# Side-chain replacements in a minibinder against UPF0225 protein NIES30_14105

The starting design was a 65-residue helical minibinder, modelled with its second and third helices and its C-terminal tail lying against the bacterial UPF0225 protein NIES30_14105. All structures and effects on binding described here came from computational prediction, not laboratory measurement.

Target sequence: MGIGATDGCPCGSGESFGGCCQPYLRGKVGAPTAEALMRSRYTAYHQGNIDYLIATHHPTQRYGGQRAAIGQSVAATTWLGLRVIATEAGQVADSKGIVEFIAYYADPRPGQVHERSRFVRQKQRWFYLDGDALPPVEPKRSDPCWCGSGQKYKACHGR

Starting binder sequence: GARETIRELEYFYYNIEPKEIAPYDAWKIVERLRRLVKTSRMTKRQREYANYLLRLILIKFFLFF

Predicted starting complex, target first:
């Protein structure tokens, strides 16, 4: 799955891929915050980068068969966009962080993953630890669209 | 049979929550169910539904951000 460094980042940050998630996915530098890690993991799902997903999953949470499970989930899902709802801590000086987000997908029916995810930093690296599933949320018509276009939902994917 | 396999898929998806089962154990169940769907004689409609349930299970239990 090829996107160029000047293309918009799939994570919906509004930045280019090269200026957002690409350096983390390439292993050039670690994500500096929990939110940056979460956005890069979303982009890794979008790109099918299974190695990154395993490497950034906390070692205590990894399991046998994980590569195959992630691979089949990636193959089953087309990722449409990401909306970060809130963060709690998870900044450059913190060792713990929480990110609440909604990721939108199709299989081919529309769906969403709404999760409150916990992250920890160990030895200067952020890891995804675990999370709680939350109920689905329909975007309000006047909300910014989850795709990062800058348009209201009613004028973009809510038409 | 097809009906039993579909019942197992429905049970797993609707009645088991991710926090109630270790991911490896969930994956072993999914592998078995995928094999049953692949090898079971099913109508076109049954196969479409079974594959839909499998996709829902993969999303519910194995997507982590």
């Amino acid at each position: 799955m090829g996107i160029g460094a000047t293309d918009g980042c799939p994570c919906g940050s509004g930045e280019s891929f090269g200026g957002c998630c690409q350096p983390y996915l390439r292993g050039k530098v670690g994500a500096p915050t929990a939110e940056a890690l979460m956005r890069s993991r979303y982009t890794a799902y979008h790109q099918g980068n299974i190695d990154y997903l395993i490497a950034t999953h906390h070692p205590t949470q990894r399991y046998g068969g994980q590569r195959a499970a992630i691979g089949q989930s990636v193959a089953a899902t087309t990722w449409l966009g990401l909306r970060v709802i809130a963060t709690e801590a998870g900044q450059v000086a913190d060792s713990k962080g929480i990110v609440e987000f909604i990721a939108y997908y199709a299989d081919p029916r529309p769906g969403q993953v709404h999760e409150r995810s916990r992250f920890v930093r160990q030895k200067q690296r952020w890891f995804y630890l675990d999370g709680d599933a939350l109920p689905p949320v329909e975007p309000k018509r006047s909300d910014p669209c989850w795709c990062g276009s800058g348009q209201k939902y009613k004028a973009c994917h809510g038409r | 049979g097809a009906r039993e396999t579909i019942r197992e898929l429905e049970y797993f998806y609707y009645n088991i929550e991710p926090k109630e089962i270790a991911p490896y154990d969930a994956w072993k169940i999914v592998e078995r169910l995928r094999r049953l769907v692949k090898t079971s004689r099913m109508t076109k409609r049954q196969r479409e539904y079974a594959n839909y349930l499998l996709r829902l299970i993969l999303i519910k239990f194995f997507l982590f951000f």

Binder helix 2 placed Pro23, Tyr24, Trp27 and Arg34 along a target loop and helix running from Tyr63 to Gln72. From helix 3, Leu58 and Phe62 met that same target helix, while Arg55 and Ile59 reached toward target Asp107. The binder's tail, Leu63 to Phe65, lay in a largely aromatic site, with Phe65 in a pocket formed by target Met38, Tyr42, Tyr45, Trp79, Phe101 and Ala103.

Each mutant was made from, and compared with, the working design, meaning the best sequence up to that point.

## R55Y/F65Y

The R55Y/F65Y mutant was predicted to be a weaker binder than the starting design. Arg55 had rested against target Ala76 and Asp107, and Phe65 had occupied the aromatic pocket. The replacements removed a positive charge from one site and added a hydroxyl to the other. The mutant could not be placed reliably on the target, and their effects could not be separated.

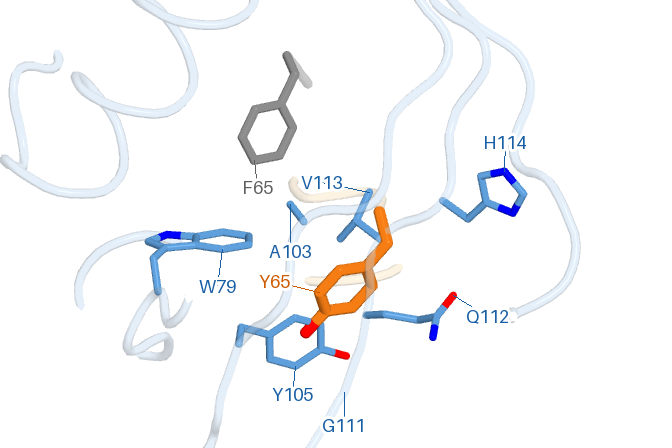
F65Y overlaid on the earlier pose, with the old side chain in gray, the new one in orange, and target residues including Trp79, Ala103 and Tyr105 in blue. In every panel, a dashed line is a polar contact in that particular model; only those that persist from model to model count as bonds in the text.

## Y24E

Incorporating Y24E was predicted to boost affinity. In helix 2, Tyr24 had touched target Tyr63 and Gly64, whereas Glu24 touched only Gly64. A smaller, readily hydrated side chain may have suited this edge of the interface, although no new contact accounted for the gain. Y24E was carried into the working design.

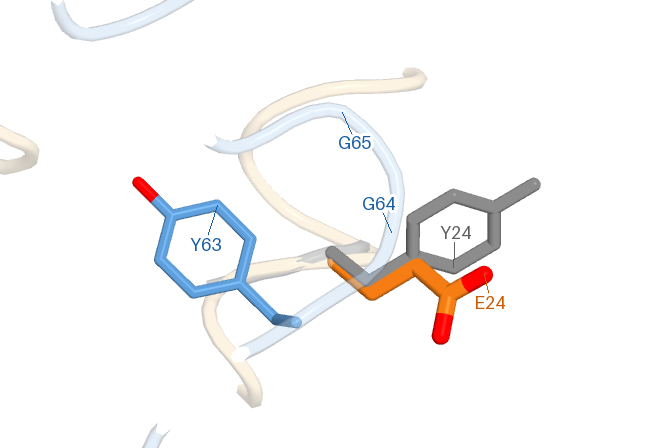
Y24E beside target Tyr63, Gly64 and Gly65.

## W27F

Introducing W27F into the binder kept its computed affinity about the same. Trp27 in helix 2 had covered target Gly65, Ala68, Ala69 and Gln72. The smaller phenyl ring retained all but Gly65, and binder Glu31 gained a hydrogen bond to target Gln72. Either flat ring appeared able to cover the small residues of this surface. The working design kept Trp27.

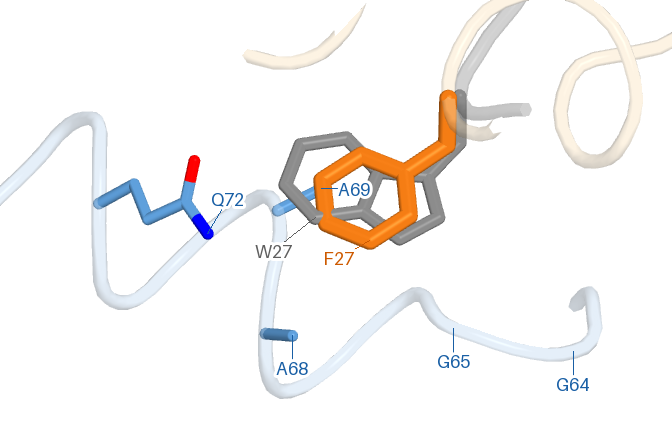
W27F with target Gly65, Ala68, Ala69 and Gln72.

## W27Y/F62Y

Swapped into the working design, W27Y/F62Y severely impaired predicted binding. Trp27 and Phe62 had converged on target Ala69 from separate helices, but the mutant gave no dependable model of the complex. Burying hydroxyls against this nonpolar patch may have been costly, though neither replacement could be blamed individually.

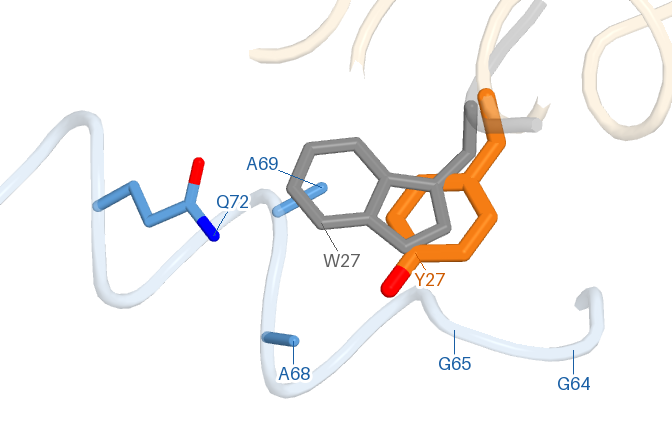
W27Y with target Gly65, Ala68, Ala69 and Gln72.

## F65R

The F65R mutant was essentially no different from the working design in predicted binding. The terminal residue gave up its contacts in the aromatic pocket and formed a salt bridge with target Glu115. Binder Phe64 lost its backbone hydrogen bond to target Arg41 and its contact with target Tyr128, settling instead against target Tyr42 and Tyr45. The new charge pair and the rearranged ring plausibly offset the lost packing. Phe65 was retained.

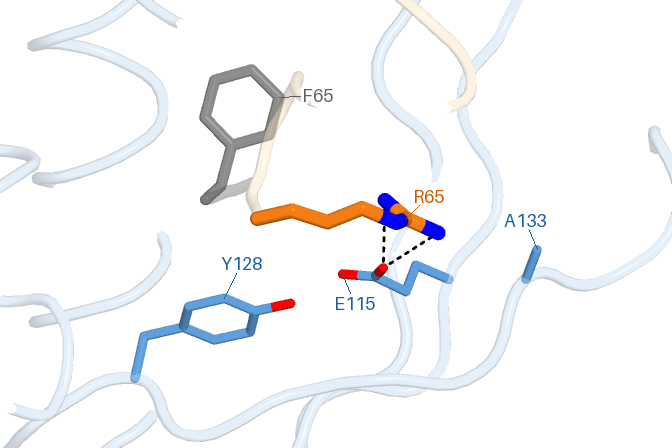
F65R near target Glu115, Tyr128 and Ala133, with the old binder overlaid on the new pose.

## F65Y

Incorporating F65Y alone reduced the predicted affinity. Phe65 had been surrounded by target side chains including Met38, Trp79 and Phe101, while the position of Tyr65 remained uncertain. The pocket may have accommodated a hydroxyl poorly, and tyrosine, unlike arginine, could not compensate with a salt bridge elsewhere.

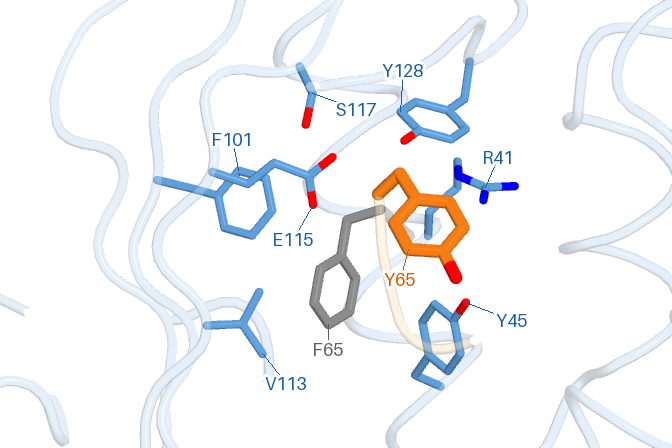
F65Y with target Arg41, Tyr45, Phe101, Glu115 and Tyr128.

## R55K

Introducing R55K left the modelled affinity about where it was. In the working design, Arg55 of helix 3 lay against target Ala76 and formed a salt bridge with target Asp107. Lys55 preserved both interactions and added a hydrogen bond to the backbone of that alanine. Either long, positively charged side chain appeared adequate, and Arg55 stayed.

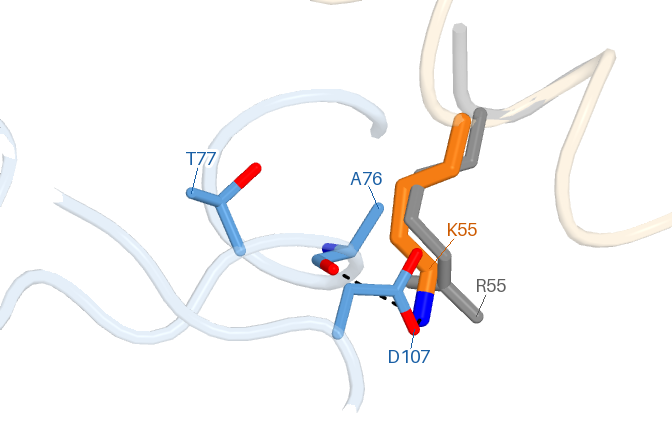
R55K beside target Ala76, Thr77 and Asp107.

## R55A

Swapped into the working design, R55A impaired predicted binding. Alanine lost the contacts with target Ala76 and Asp107, including the salt bridge, and only grazed target Gln112. The binder also shifted: helix 2 lost contacts with the target's Tyr63 to Gly65 loop, Pro23 moved onto target Ala68 and Ala69, and Trp27 reached target Ala76. This suggested that the long cationic side chain helped hold the binder in register.

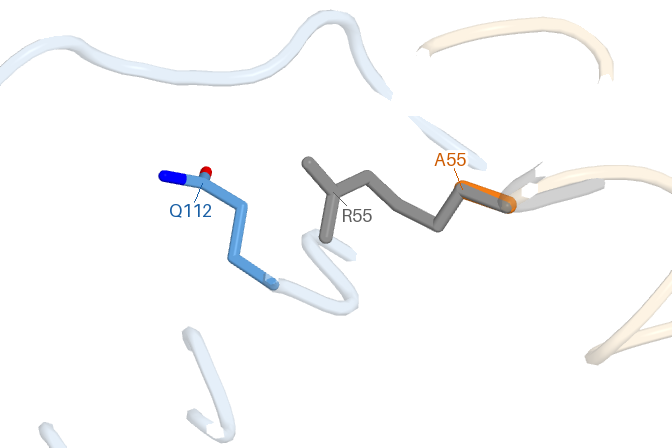
R55A and target Gln112, with the old binder overlaid on the new pose.

## F62I

The F62I mutant was computed to bind more weakly than the working design. At the end of helix 3, Ile62 still met target Ala69 as Phe62 had, while binder Glu24 moved from target Gly64 to Tyr63. These small differences did not clearly explain the loss. A β-branched side chain may have covered the surface less well than a ring, or suited the helix less.

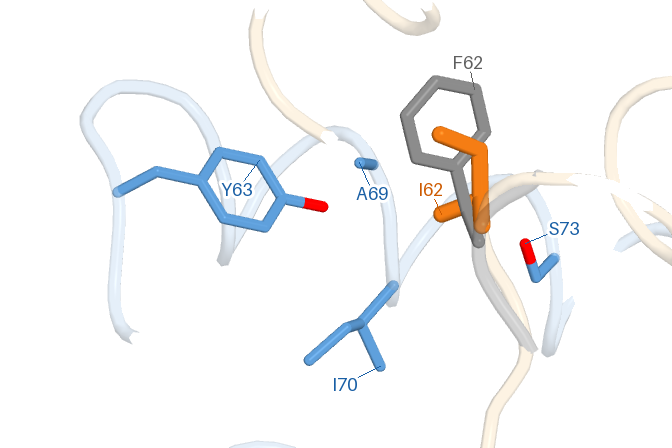
F62I with target Tyr63, Ala69, Ile70 and Ser73.

## W27L/F62I

Incorporating W27L/F62I was expected to reduce affinity. Leu27 reached only target Gly65, giving up Ala68, Ala69 and Gln72. Ile62 left target Ala69 for Tyr63, where it also made a backbone hydrogen bond. Binder Arg34 and Leu58 no longer packed against target Gln72, and binder Glu24 lost target Gly64. Without the two rings, the binder seemed to cover the target helix less completely, although F62I had been unfavorable even alone.

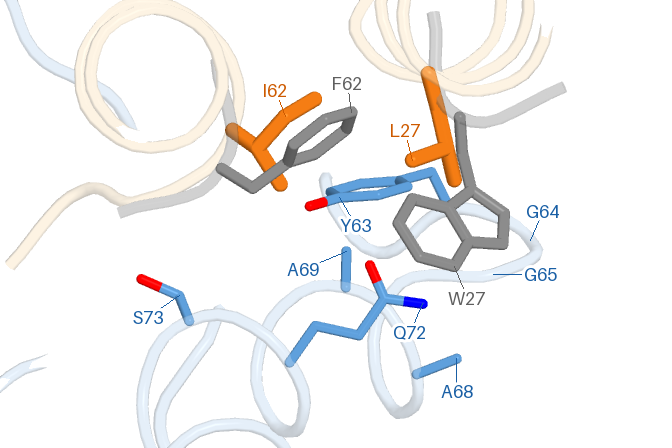
W27L/F62I with target Tyr63, Gly65, Ala68, Ala69 and Gln72.

## R55E

Introducing R55E into the binder sharply lowered its predicted affinity. The replacement put a negative charge where arginine had paired with target Asp107, and no trustworthy bound arrangement emerged. Repulsion between the carboxylates would explain why reversing the charge cost more than removing it with alanine.

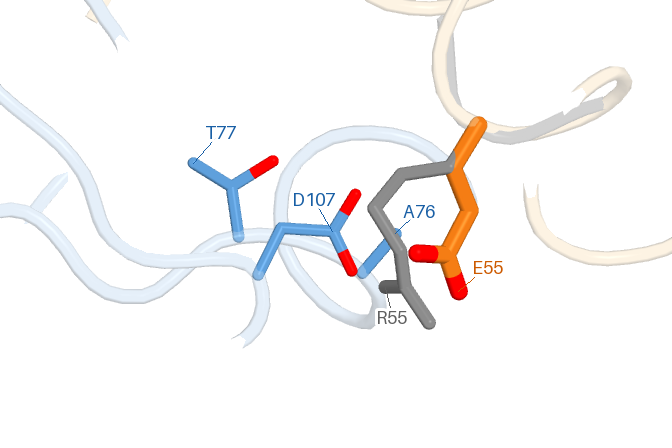
R55E overlaid on the earlier pose, beside target Ala76, Thr77 and Asp107.

## R55F/F62I

Swapped into the working design, R55F/F62I greatly impaired computed binding. Phe55 could not reproduce the salt bridge to target Asp107, and Ile62 removed the ring that had lain over target Ala69. The complex was too uncertain for new contacts to be read. The loss exceeded that of F62I alone, consistent with a preference for positive charge over mere bulk at position 55.

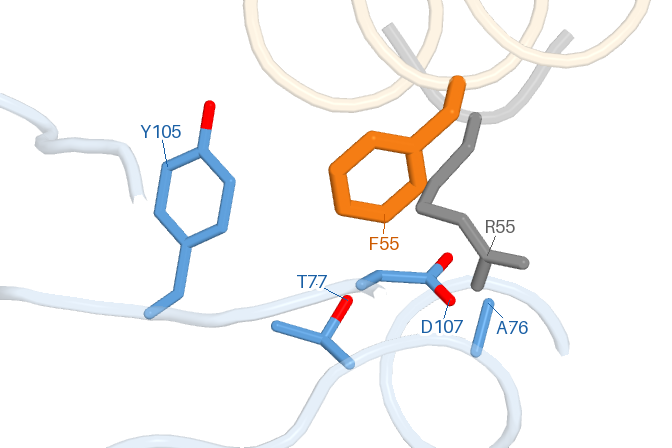
R55F with target Ala76, Thr77, Tyr105 and Asp107.

## L63V/F64K

The L63V/F64K mutant was predicted to be a much stronger binder than the working design. In the tail, Val63 kept leucine's contacts with target Tyr45 and Trp79 but no longer reached target Ser73. Lys64, like Phe64, lay against target Tyr128 and hydrogen-bonded through its backbone to target Arg41 and Tyr45. Binder Phe62 gained a backbone hydrogen bond to target Tyr45.

The smaller valine may have let the tail sit more closely, and lysine may have suited the neighborhood of target Glu115. The contact changes were modest for so large a gain, however, and neither replacement was tested alone. Both joined Y24E in the working design.

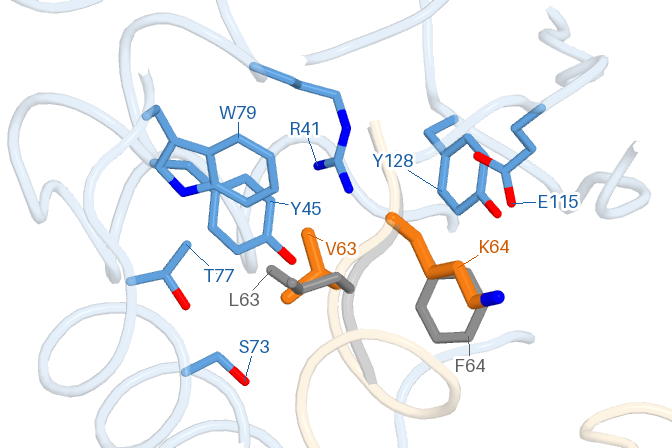
L63V/F64K with target Arg41, Tyr45, Trp79, Glu115 and Tyr128.

## F62M/F65L

Incorporating F62M/F65L reduced the modelled affinity. Met62 stayed against target Tyr63 and Ala69 but lost the backbone hydrogen bond to target Tyr45. Leu65 remained beside target Arg41, Tyr42, Tyr45 and Phe101 while falling short of Met38, Trp79 and Ala103. An underfilled pocket, the missing hydrogen bond, or both could have been responsible.

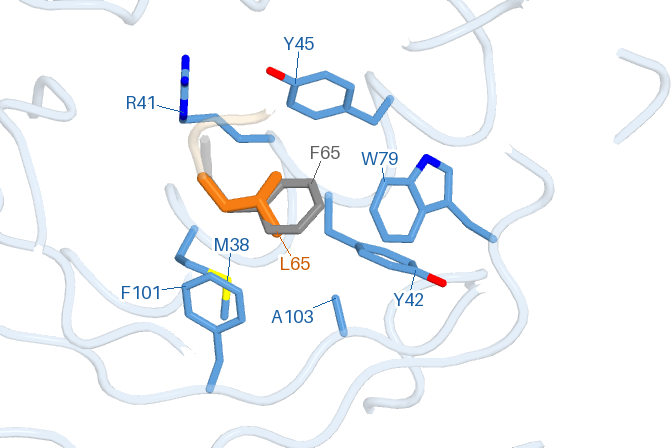
F65L among target Met38, Arg41, Tyr42, Tyr45, Trp79, Phe101 and Ala103.

## R34L

Introducing R34L into the binder raised its predicted affinity. Arg34 in helix 2 had both touched and hydrogen-bonded to target Gln72, and Leu34 kept only the packing. Binder Ile59 gained a contact with target Thr77, while binder Lys19 came near the similarly charged target Arg118. An exposed hydrogen bond competes with water and often contributes little, so a less flexible, nonpolar side chain may have served better here. R34L was carried forward.

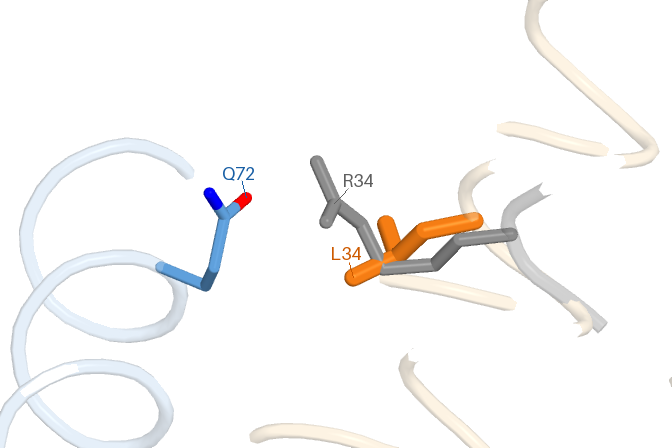
R34L beside target Gln72.

## L58Q

Swapped into the working design, L58Q impaired modelled binding. Leu58 in helix 3 had spanned target Gln72 and Ser73, whereas Gln58 met only the former. Binder Ile59 lost target Thr77 and binder Phe65 lost target Arg41, although binder Tyr52 came to rest against target Arg109. A polar amide was probably harder to bury between the helices than leucine.

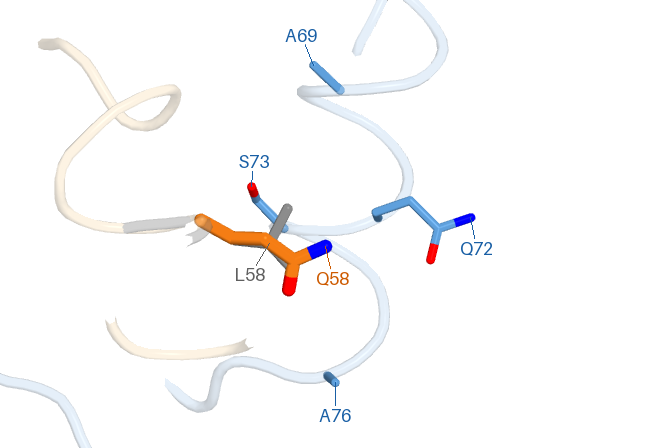
L58Q with target Ala69, Gln72, Ser73 and Ala76.

## W27L/F62Y

The W27L/F62Y mutant was predicted to be a far weaker binder than the working design. Leu27 retained target Gly65 and Ala69 but lost Ala68 and Gln72. Tyr62 kept its contact with target Ala69 and its backbone hydrogen bond to target Tyr45, and also touched target Tyr63. Binder Leu34 and Ile59 parted from target Gln72 and Thr77, respectively. Reduced coverage of the target helix was again a plausible cause, but the share of each replacement was unresolved.

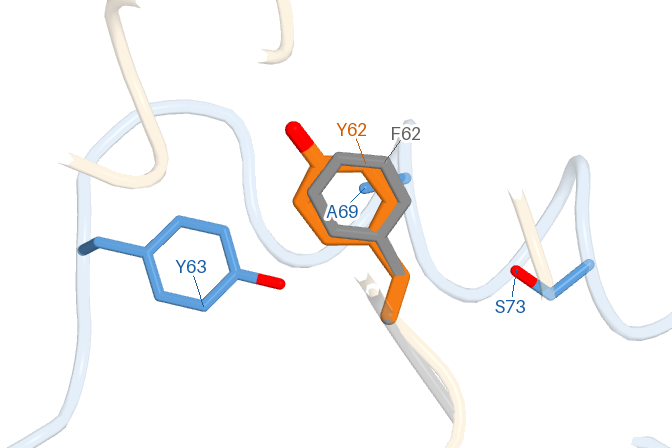
F62Y with target Tyr63, Ala69 and Ser73.

## E24H

Incorporating E24H did not appreciably alter computed affinity. His24 stayed against target Gly64 and added a hydrogen bond to its backbone. Binder Lys19 moved away from target Arg118, while binder Arg55 and Phe65 lost packing against target Asp107 and Arg41, respectively. Position 24 therefore did not seem to require a negative charge. The working design kept Glu24.

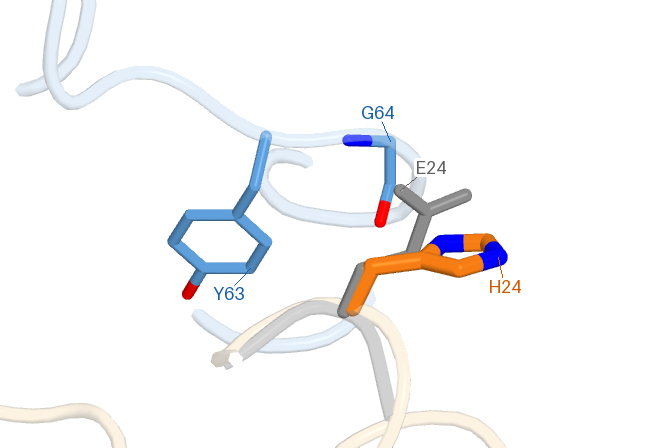
E24H beside target Tyr63 and Gly64.

## V63S/K64H

Introducing V63S/K64H into the binder kept its predicted affinity roughly unchanged. Ser63 lost valine's contact with target Tyr45, stayed against target Trp79 and hydrogen-bonded to target Ser73. His64 preserved the interactions of Lys64 and added a hydrogen bond to target Glu115. The backbone of binder Phe65 also bonded to target Ser117, and binder Leu56 met target Tyr105. These additions may have balanced the lost packing and charge. The pair was not adopted.

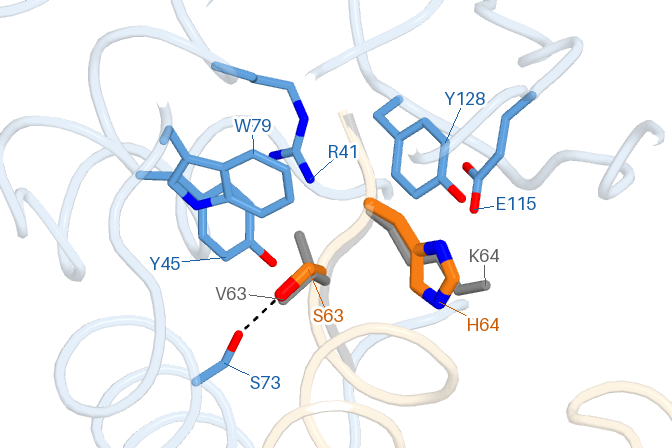
V63S/K64H with target Arg41, Tyr45, Ser73, Trp79, Glu115 and Tyr128.

## Y24E/R34L/L63V/F64K and the target's preferences

The best design overall carried Y24E/R34L/L63V/F64K. It was predicted to bind far better than the starting design, and its interface was modelled with confidence.

Final binder sequence: GARETIRELEYFYYNIEPKEIAPEDAWKIVERLLRLVKTSRMTKRQREYANYLLRLILIKFFVKF

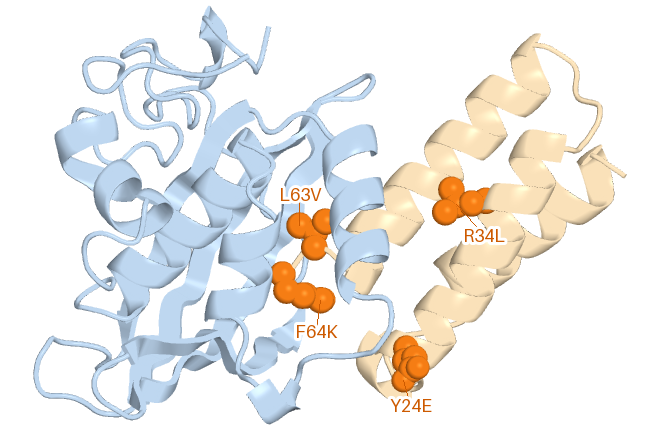
The final complex, with the target in pale blue, the binder in pale orange and the Y24E/R34L/L63V/F64K side chains as orange spheres.

Along the target surface from Gly65 to Ser73, the predictions favored broad nonpolar coverage: tryptophan or phenylalanine at binder position 27, phenylalanine at 62, and leucine at 34 and 58. Isoleucine at 62 and glutamine at 58 were disfavored, as was every joint replacement of 27 and 62. Opposite target Asp107, the predictions favored arginine or lysine at binder position 55, with alanine poorer and glutamate much poorer. At position 24, beside target Gly64, glutamate was preferred to tyrosine, and histidine did about as well as glutamate.

In the binder's tail, the predictions favored a small residue at 63 together with lysine or histidine at 64, with the backbone hydrogen-bonded to target Arg41 and Tyr45. Phenylalanine at 65 filled the aromatic pocket most completely, although arginine offered a comparable alternative in the earlier tail by pairing with target Glu115. The predictions argued against tyrosine at 65, and against leucine there at least when combined with methionine at 62.